A minibinder against a Bacteroidota carbohydrate-binding protein

The target is a carbohydrate-binding protein from Bacteroidota, possibly a single domain of a longer chain.

Target sequence: MDFGKKGAAGFTARVGTTHNSDVTMDVRLDRLTGPVIATVKVPLTGGDDRWETVKAEVKEKTTGVHDLYFIFNGKAAKDVMFFDYWTFLENN

Starting minibinder, 69 residues: GLEVEASIDADGRARPTVSVSEPLSANSVIIVRRRQASPDADPSDPSGLIFFVRLIQDGRTTDREAVVR

Predicted structure:
Amino acid sequence: MDFGKKGAAGFTARVGTTHNSDVTMDVRLDRLTGPVIATVKVPLTGGDDRWETVKAEVKEKTTGVHDLYFIFNGKAAKDVMFFDYWTFLENN
Amino acid sequence: GLEVEASIDADGRARPTVSVSEPLSANSVIIVRRRQASPDADPSDPSGLIFFVRLIQDGRTTDREAVVR
Repeated sequence: MDFGKKGAAGFTARVGTTHNSDVTMDVRLDRLTGPVIATVKVPLTGGDDRWETVKAEVKEKTTGVHDLYFIFNGKAAKDVMFFDYWTFLENN
Repeated sequence: GLEVEASIDADGRARPTVSVSEPLSANSVIIVRRRQASPDADPSDPSGLIFFVRLIQDGRTTDREAVVR
């Protein structure tokens, strides 16, 4: 992903989960253990092609070209995630 | 399944669109990598880029790629 010189300020995604658990998705740079630039809570949508748009601020203005790692942090094996798409919002 | 497209956005940058049409298991990982389509490609020119996308879940790996056009 090329964030350019002005970088990204915001992150949005369409996500959901089937269980009432604390589920988050982290966005990390360059490595599986790389710096976390955004974290969203994955809402309980109940499945059946249901997603909600969630957003988070990007930590520190992230610039330039990076690989992206989207990591879901479910607590139970029965947690099922839905992921539709994502986008980044530029800085002004 | 895992679907990937690549396009040029309004600001002239290559952007991947990644979607998953099936439920993901807990602790799934999606990896998006941007690479040049060939070693001779201009790194500043988005029309020669490839996005490699990997989905890892339950010890299984799915790979997809999309070329910017």

The site comprises the target strands Leu68 to Asn73 and Phe82 to Trp86, the loop between them, and nearby residues including Met1, Asp2, Asp67 and Glu90. The binder's second and third strands meet it through backbone hydrogen bonds. All structures and binding outcomes here come from computational prediction, and none has been measured. Each variant is built on and compared with the reference, the best design up to that point. Changes are always in the binder, and target residues are identified as such.

The first variant combines Arg15Tyr, Val18Ile and Ser28Ala, and is predicted to bind worse than the starting design. On the second strand, Ile18 rests against target Phe83 where valine rested against Trp86, and Tyr15 only grazes the target, as arginine did. On the third, Ala28 keeps its backbone bond to target Phe72. Binder Arg35 loses its salt bridge to target Asp67, which may contribute.

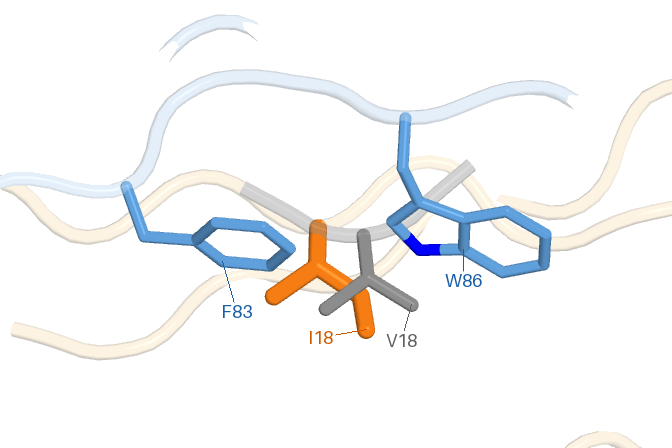
Val18Ile beside target Phe83 and Trp86, with the old side chain gray, the new one orange and target residues blue. In every panel, a dashed line is a polar contact in that particular model; some don't hold up in repeat predictions, and the text doesn't count them.

Val18Phe, Val20Ala and Arg34Gln together are predicted to improve binding. Phe18 spans target Phe70, Phe83 and Trp86, whereas valine reached only Trp86, and a large nonpolar ring plausibly suits this aromatic patch. Ala20 retains the backbone bond to target Phe83. On the third strand, Gln34 stays against target Met1 and Val65 and adds hydrogen bonds to the backbone of Met1 and Asp2. Credit cannot be divided, and all three changes enter the reference.

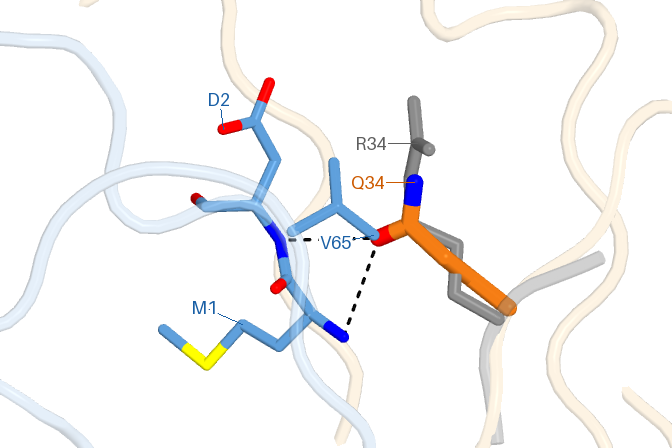
Arg34Gln with target Met1, Asp2 and Val65.

Phe18Ile, Ala26Leu and Gln34Asp are computed to be strongly unfavorable. The binder can no longer be placed reliably, so only the former contacts offer clues. Isoleucine removes the ring from the aromatic patch, leucine adds bulk where a loop alanine lay against target Ala77, and aspartate brings negative charge near target Asp2.

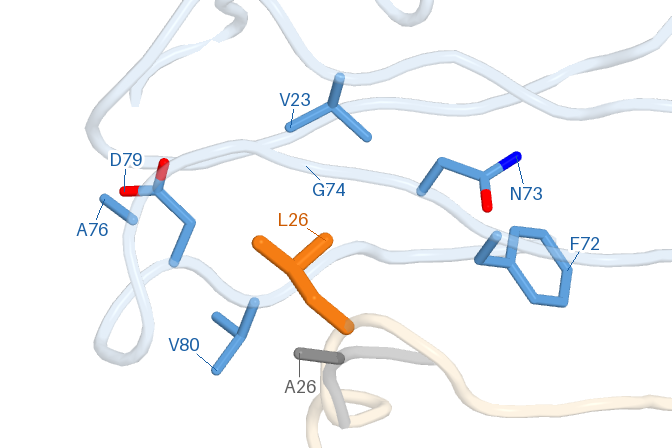
Ala26Leu with target residues including Phe72, Gly74, Ala76 and Asp79.

The calculation strongly disfavors Ser28Asp, Val29Thr and Phe51Met. The binding geometry becomes uncertain. In the reference's third strand, Ser28 bonds to the backbone of target Phe72 and Val29 touches target Leu32 and Ile71, so a charge and a hydroxyl here may be costly to bury. Phe51, on the fourth strand, had no stable target contact.

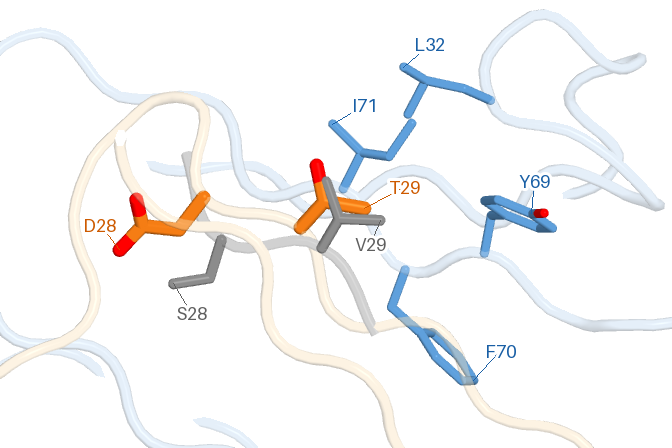
Val29Thr and Ser28Asp with target Leu32, Tyr69, Phe70 and Ile71.

With Phe18Tyr and Leu24Phe, the binder is predicted to bind much worse. Tyr18 loses target Phe70 and only skims Phe83, Asp84 and Trp86, suggesting that the patch accommodates a hydroxyl poorly. The loop residue Phe24 keeps leucine's contacts with target Met81 and also reaches Phe83, perhaps competing for space with the ring at 18. Binder Asn27 loses its backbone bond to target Phe72.

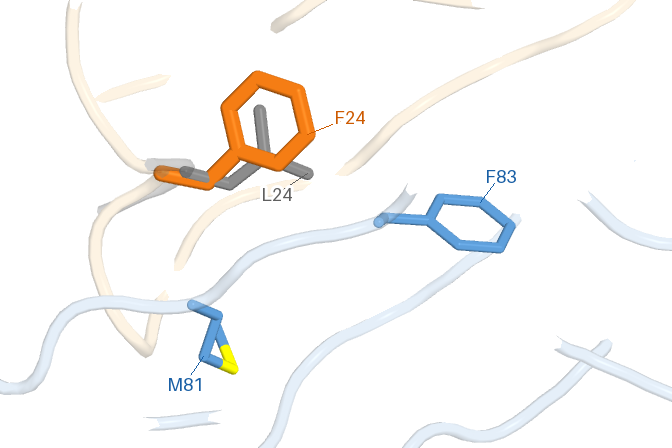
Leu24Phe beside target Met81 and Phe83.

Leu24Met, Val32Asp and Gln34Ile are predicted to impair binding severely. No dependable arrangement of the complex emerges. Val32, on the third strand, lay against target Phe70 while bonding to the backbone of Leu68, a setting that should suit a carboxylate badly. Ile34 lacks the amide of glutamine, and Met24 puts a more flexible chain where leucine met target Met81.

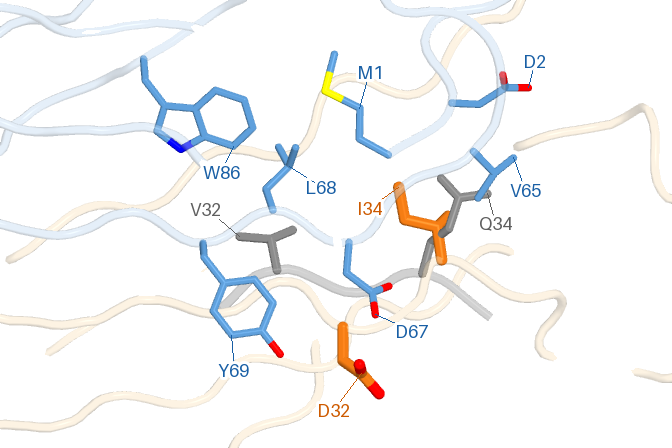
Val32Asp and Gln34Ile, laid onto the earlier design's pose, with target residues including Met1, Val65, Leu68 and Trp86.

A variant carrying Asn27Trp, Ile30Trp and Val32Ala is predicted to bind far worse. Its position on the target is unresolved. These third-strand residues made backbone bonds to target Phe72, Phe70 and Leu68, respectively. Bulky indoles may obstruct that pairing, while alanine offers less surface to target Phe70.

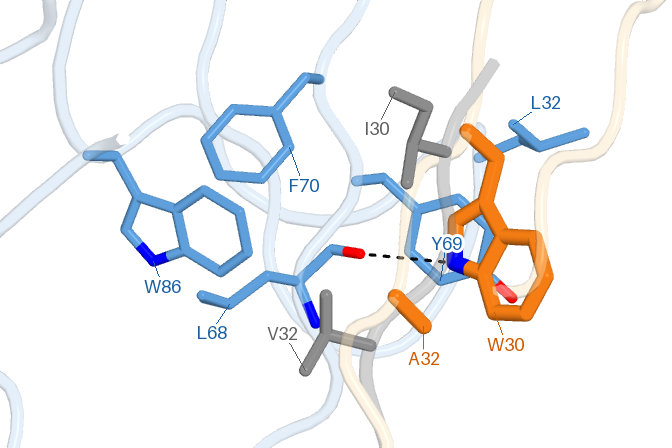
Ile30Trp and Val32Ala with target residues including Leu68, Phe70 and Trp86.

Asp11Ala, Arg13Gln and Asn27Ile are strongly disfavored by the calculation. Again there is no trustworthy model of the complex. Alanine removes a negative loop charge near target Glu90, which should help, but glutamine cannot replace the salt bridge from second-strand Arg13 to that glutamate. Isoleucine may also fit poorly where Asn27 bonded to the backbone of target Phe72.

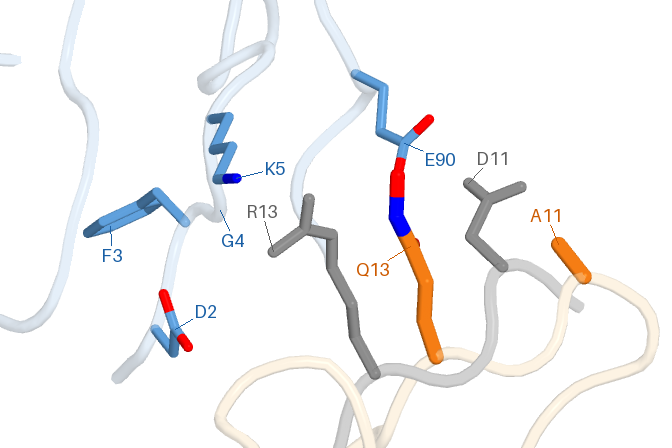
Arg13Gln and Asp11Ala with target residues including Asp2, Gly4 and Glu90.

Thr17Asn with Gln34Arg is computed to be favorable. On the second strand, threonine only brushed target Tyr85 and Trp86, whereas Asn17 lies against both and hydrogen bonds to Trp86, including its backbone. An amide, being both donor and acceptor, seems well matched to this spot. Arg34 gives up glutamine's hydrogen bonds but touches target Met1, Asp2 and Val65, and binder Arg35 forms a salt bridge with target Asp67. Both changes are carried forward.

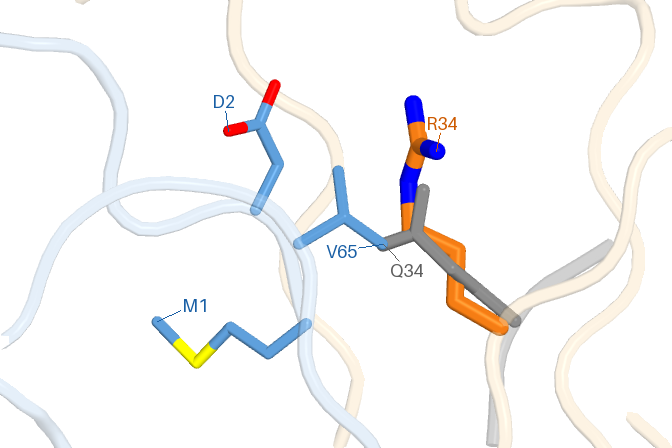
Gln34Arg with target Met1, Asp2 and Val65.

Asp11Asn, Ser21Thr and Arg34Gln are predicted to improve binding. Asn11 hydrogen bonds to target Glu90, probably relieving the repulsion that aspartate faced. Loop position 21 has no lasting target contact with either side chain. Gln34 regains a bond to the backbone of target Asp2, and binder Arg15 trades a salt bridge with target Glu90 for a bond to that same backbone. This variant becomes the reference. Since exchanges in both directions at 34 accompany gains, neither residue is shown to be superior.

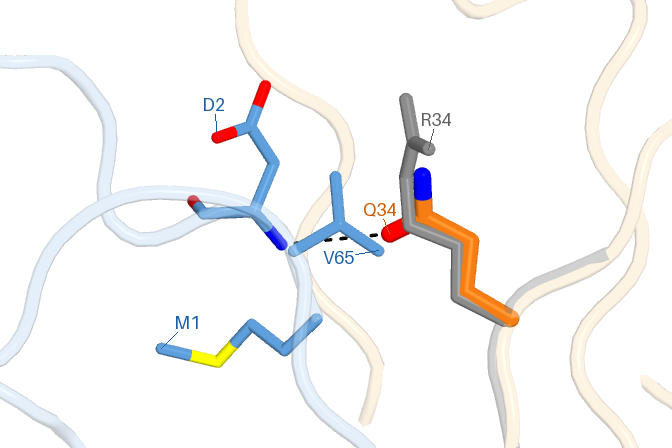
Arg34Gln beside target Met1, Asp2 and Val65.

Pro16Glu, Phe18Ile and Arg33Met are predicted to impair binding greatly. On the second strand, Glu16 loses proline's contact with target Met1, Ile18 falls short of target Phe70, and the intervening Asn17 loses its hold on target Trp86. On the third, Met33 still touches target Asp67 but cannot reproduce arginine's salt bridge to it or its hydrogen bond to target Tyr69.

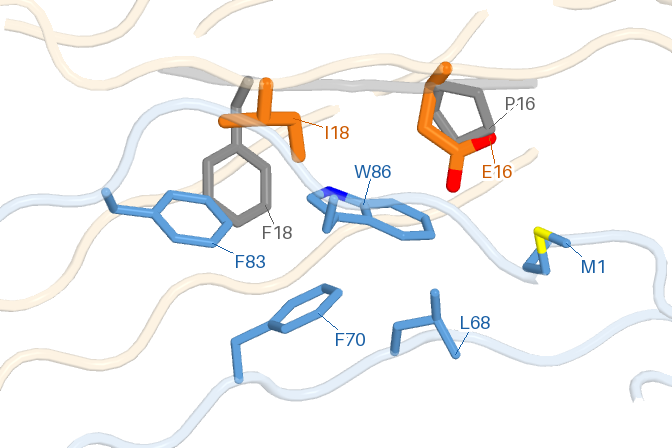
Phe18Ile and Pro16Glu with target Met1, Leu68, Phe70, Phe83 and Trp86.

The combination of Arg15Tyr, Asn17Leu and Phe18Glu is computed to be highly unfavorable. Tyr15 stays against target Met1 but loses the bond to Asp2, and Leu17 touches target Tyr85 without asparagine's bonds to Trp86. Glu18 does hydrogen bond to target Trp86, but it abandons Phe70 and puts a charge among aromatic rings, probably a poor exchange.

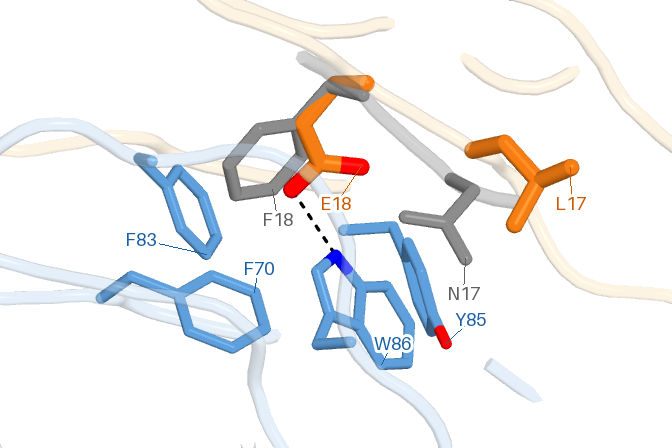
Phe18Glu and Asn17Leu with target Phe70, Phe83, Tyr85 and Trp86.

With Ala20Ser and Val32Gln, the design is predicted to bind worse. Both keep their backbone pairing, and Ser20 adds a hydrogen bond to the backbone of target Phe83. Gln32, however, loses valine's nonpolar contact with target Phe70, while binder Arg15 and Arg35 lose their links to target Asp2 and Asp67. These losses apparently outweigh the added bonding.

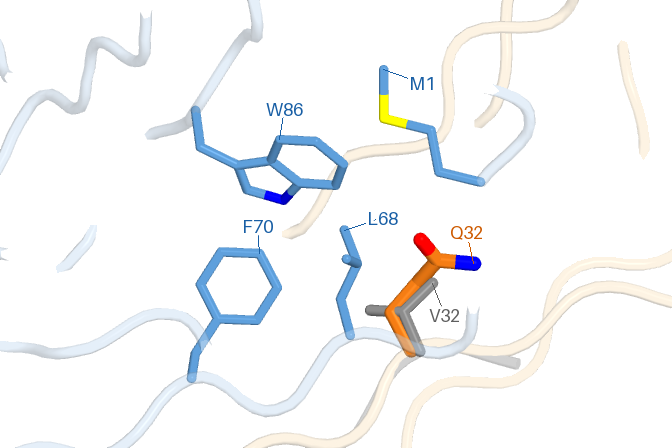
Val32Gln with target Met1, Leu68, Phe70 and Trp86.

The calculation disfavors Asn17Thr and Ala20Val, which restore two starting residues. Thr17 again makes only glancing contact with target Tyr85 and Trp86. Val20 keeps the backbone bond to target Phe83, but neighboring binder Ser19 loses its bond to the backbone of target Asp84. The result is consistent with a useful amide at 17, though the valine may share responsibility.

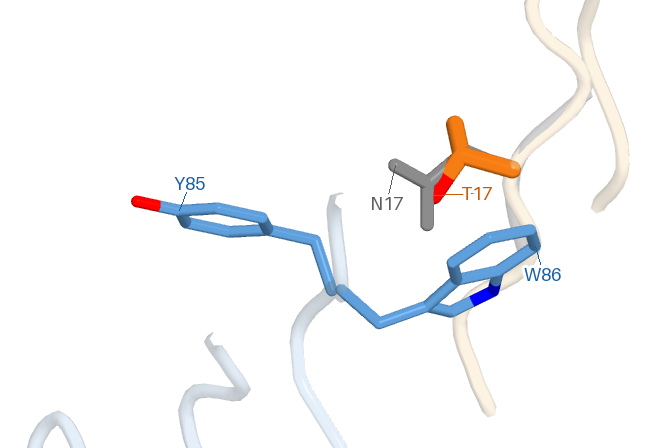
Asn17Thr beside target Tyr85 and Trp86.

Pro23Ser, Ser25Glu and Ala26Gln, all in one loop, are predicted to impair binding. Ser23 preserves proline's contacts with target Val80 and Phe82, and Glu25 remains peripheral, near target Asp79. Gln26 trades target Ala77 for Gly74 and Ala76, hydrogen bonding to the latter's backbone, while binder Ser19 loses its bond to target Asp84. These contacts do not clearly explain the result.

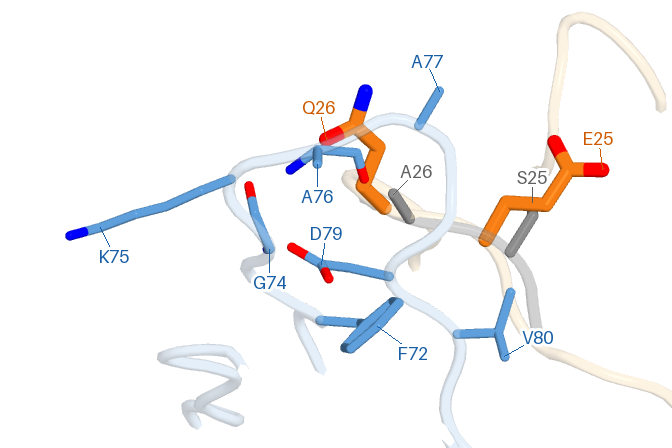
Ala26Gln and Ser25Glu with target residues including Gly74, Ala76, Ala77 and Asp79.

Arg15Ser, Arg35Glu and Phe51Gln yield a variant predicted to bind much worse. None of the new residues keeps a stable target contact. Serine is presumably too short to reach target Met1 and Asp2, and glutamate reverses the charge that paired with target Asp67 at the end of the binder's third strand. Phe51 had only grazed target Met1.

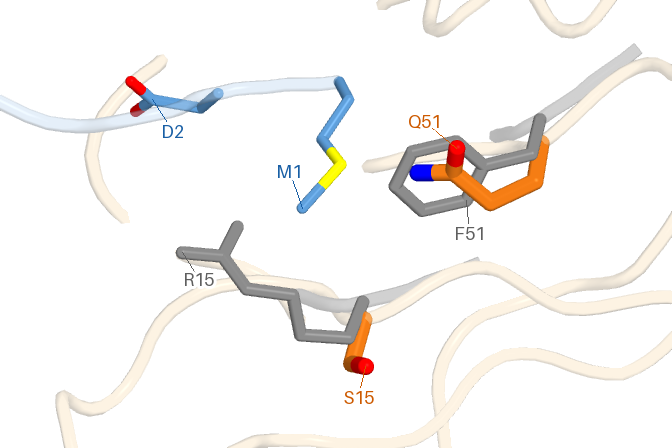
Arg15Ser and Phe51Gln with target Met1 and Asp2.

Pro16Met with Asn17His is computed to be strongly unfavorable. Met16 retains target Trp86 but loses Met1, and His17 lies against target Asp84, giving up asparagine's contacts with Tyr85 and Trp86. Binder Asn11 and Arg15 also lose their hydrogen bonds to target Glu90 and Asp2, suggesting that this whole stretch is displaced.

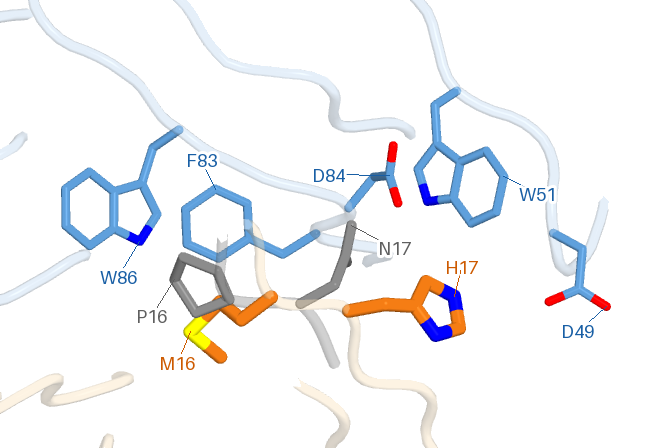
Asn17His and Pro16Met, with the old binder laid onto the new pose, among target residues including Phe83, Asp84 and Trp86.

The best design overall is the reference established by Asp11Asn, Ser21Thr and Arg34Gln. It differs from the start by Asp11Asn, Thr17Asn, Val18Phe, Val20Ala, Ser21Thr and Arg34Gln, and is predicted to bind far better, with a confidently modelled interface.

Final sequence: GLEVEASIDANGRARPNFSATEPLSANSVIIVRQRQASPDADPSDPSGLIFFVRLIQDGRTTDREAVVR

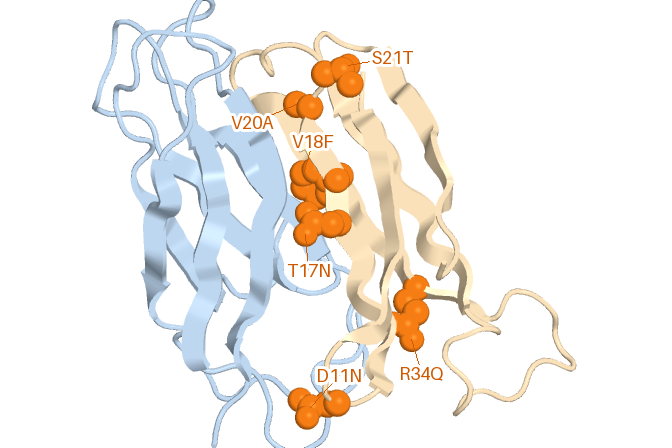
The whole final complex, with the target pale blue, the binder pale orange and side chains that differ from the start as orange spheres.

The predictions favor a binder that pairs its backbone with the target through positions 20, 24 to 28, 30 and 32, and covers the nonpolar surface alongside. That means phenylalanine at 18 for target Phe70, Phe83 and Trp86, proline at 16, a small residue at 20, and compact hydrophobic side chains at 29, 30 and 32. Around this core they favor asparagine at 17 for target Trp86, a neutral amide at 11 near target Glu90, and glutamine or arginine at 34. Arginines at 13, 15, 33 and 35 engage target Glu90, Asp2 and Asp67.

The calculations disfavor variants that put smaller or more polar residues at 18 or 32, crowd the paired third strand with tryptophan, replace Pro16 or Asn17, or remove the arginines facing acidic target residues. Because every variant combines changes, these preferences are inferences, best supported where a pattern recurs, as at 17, 18 and 32.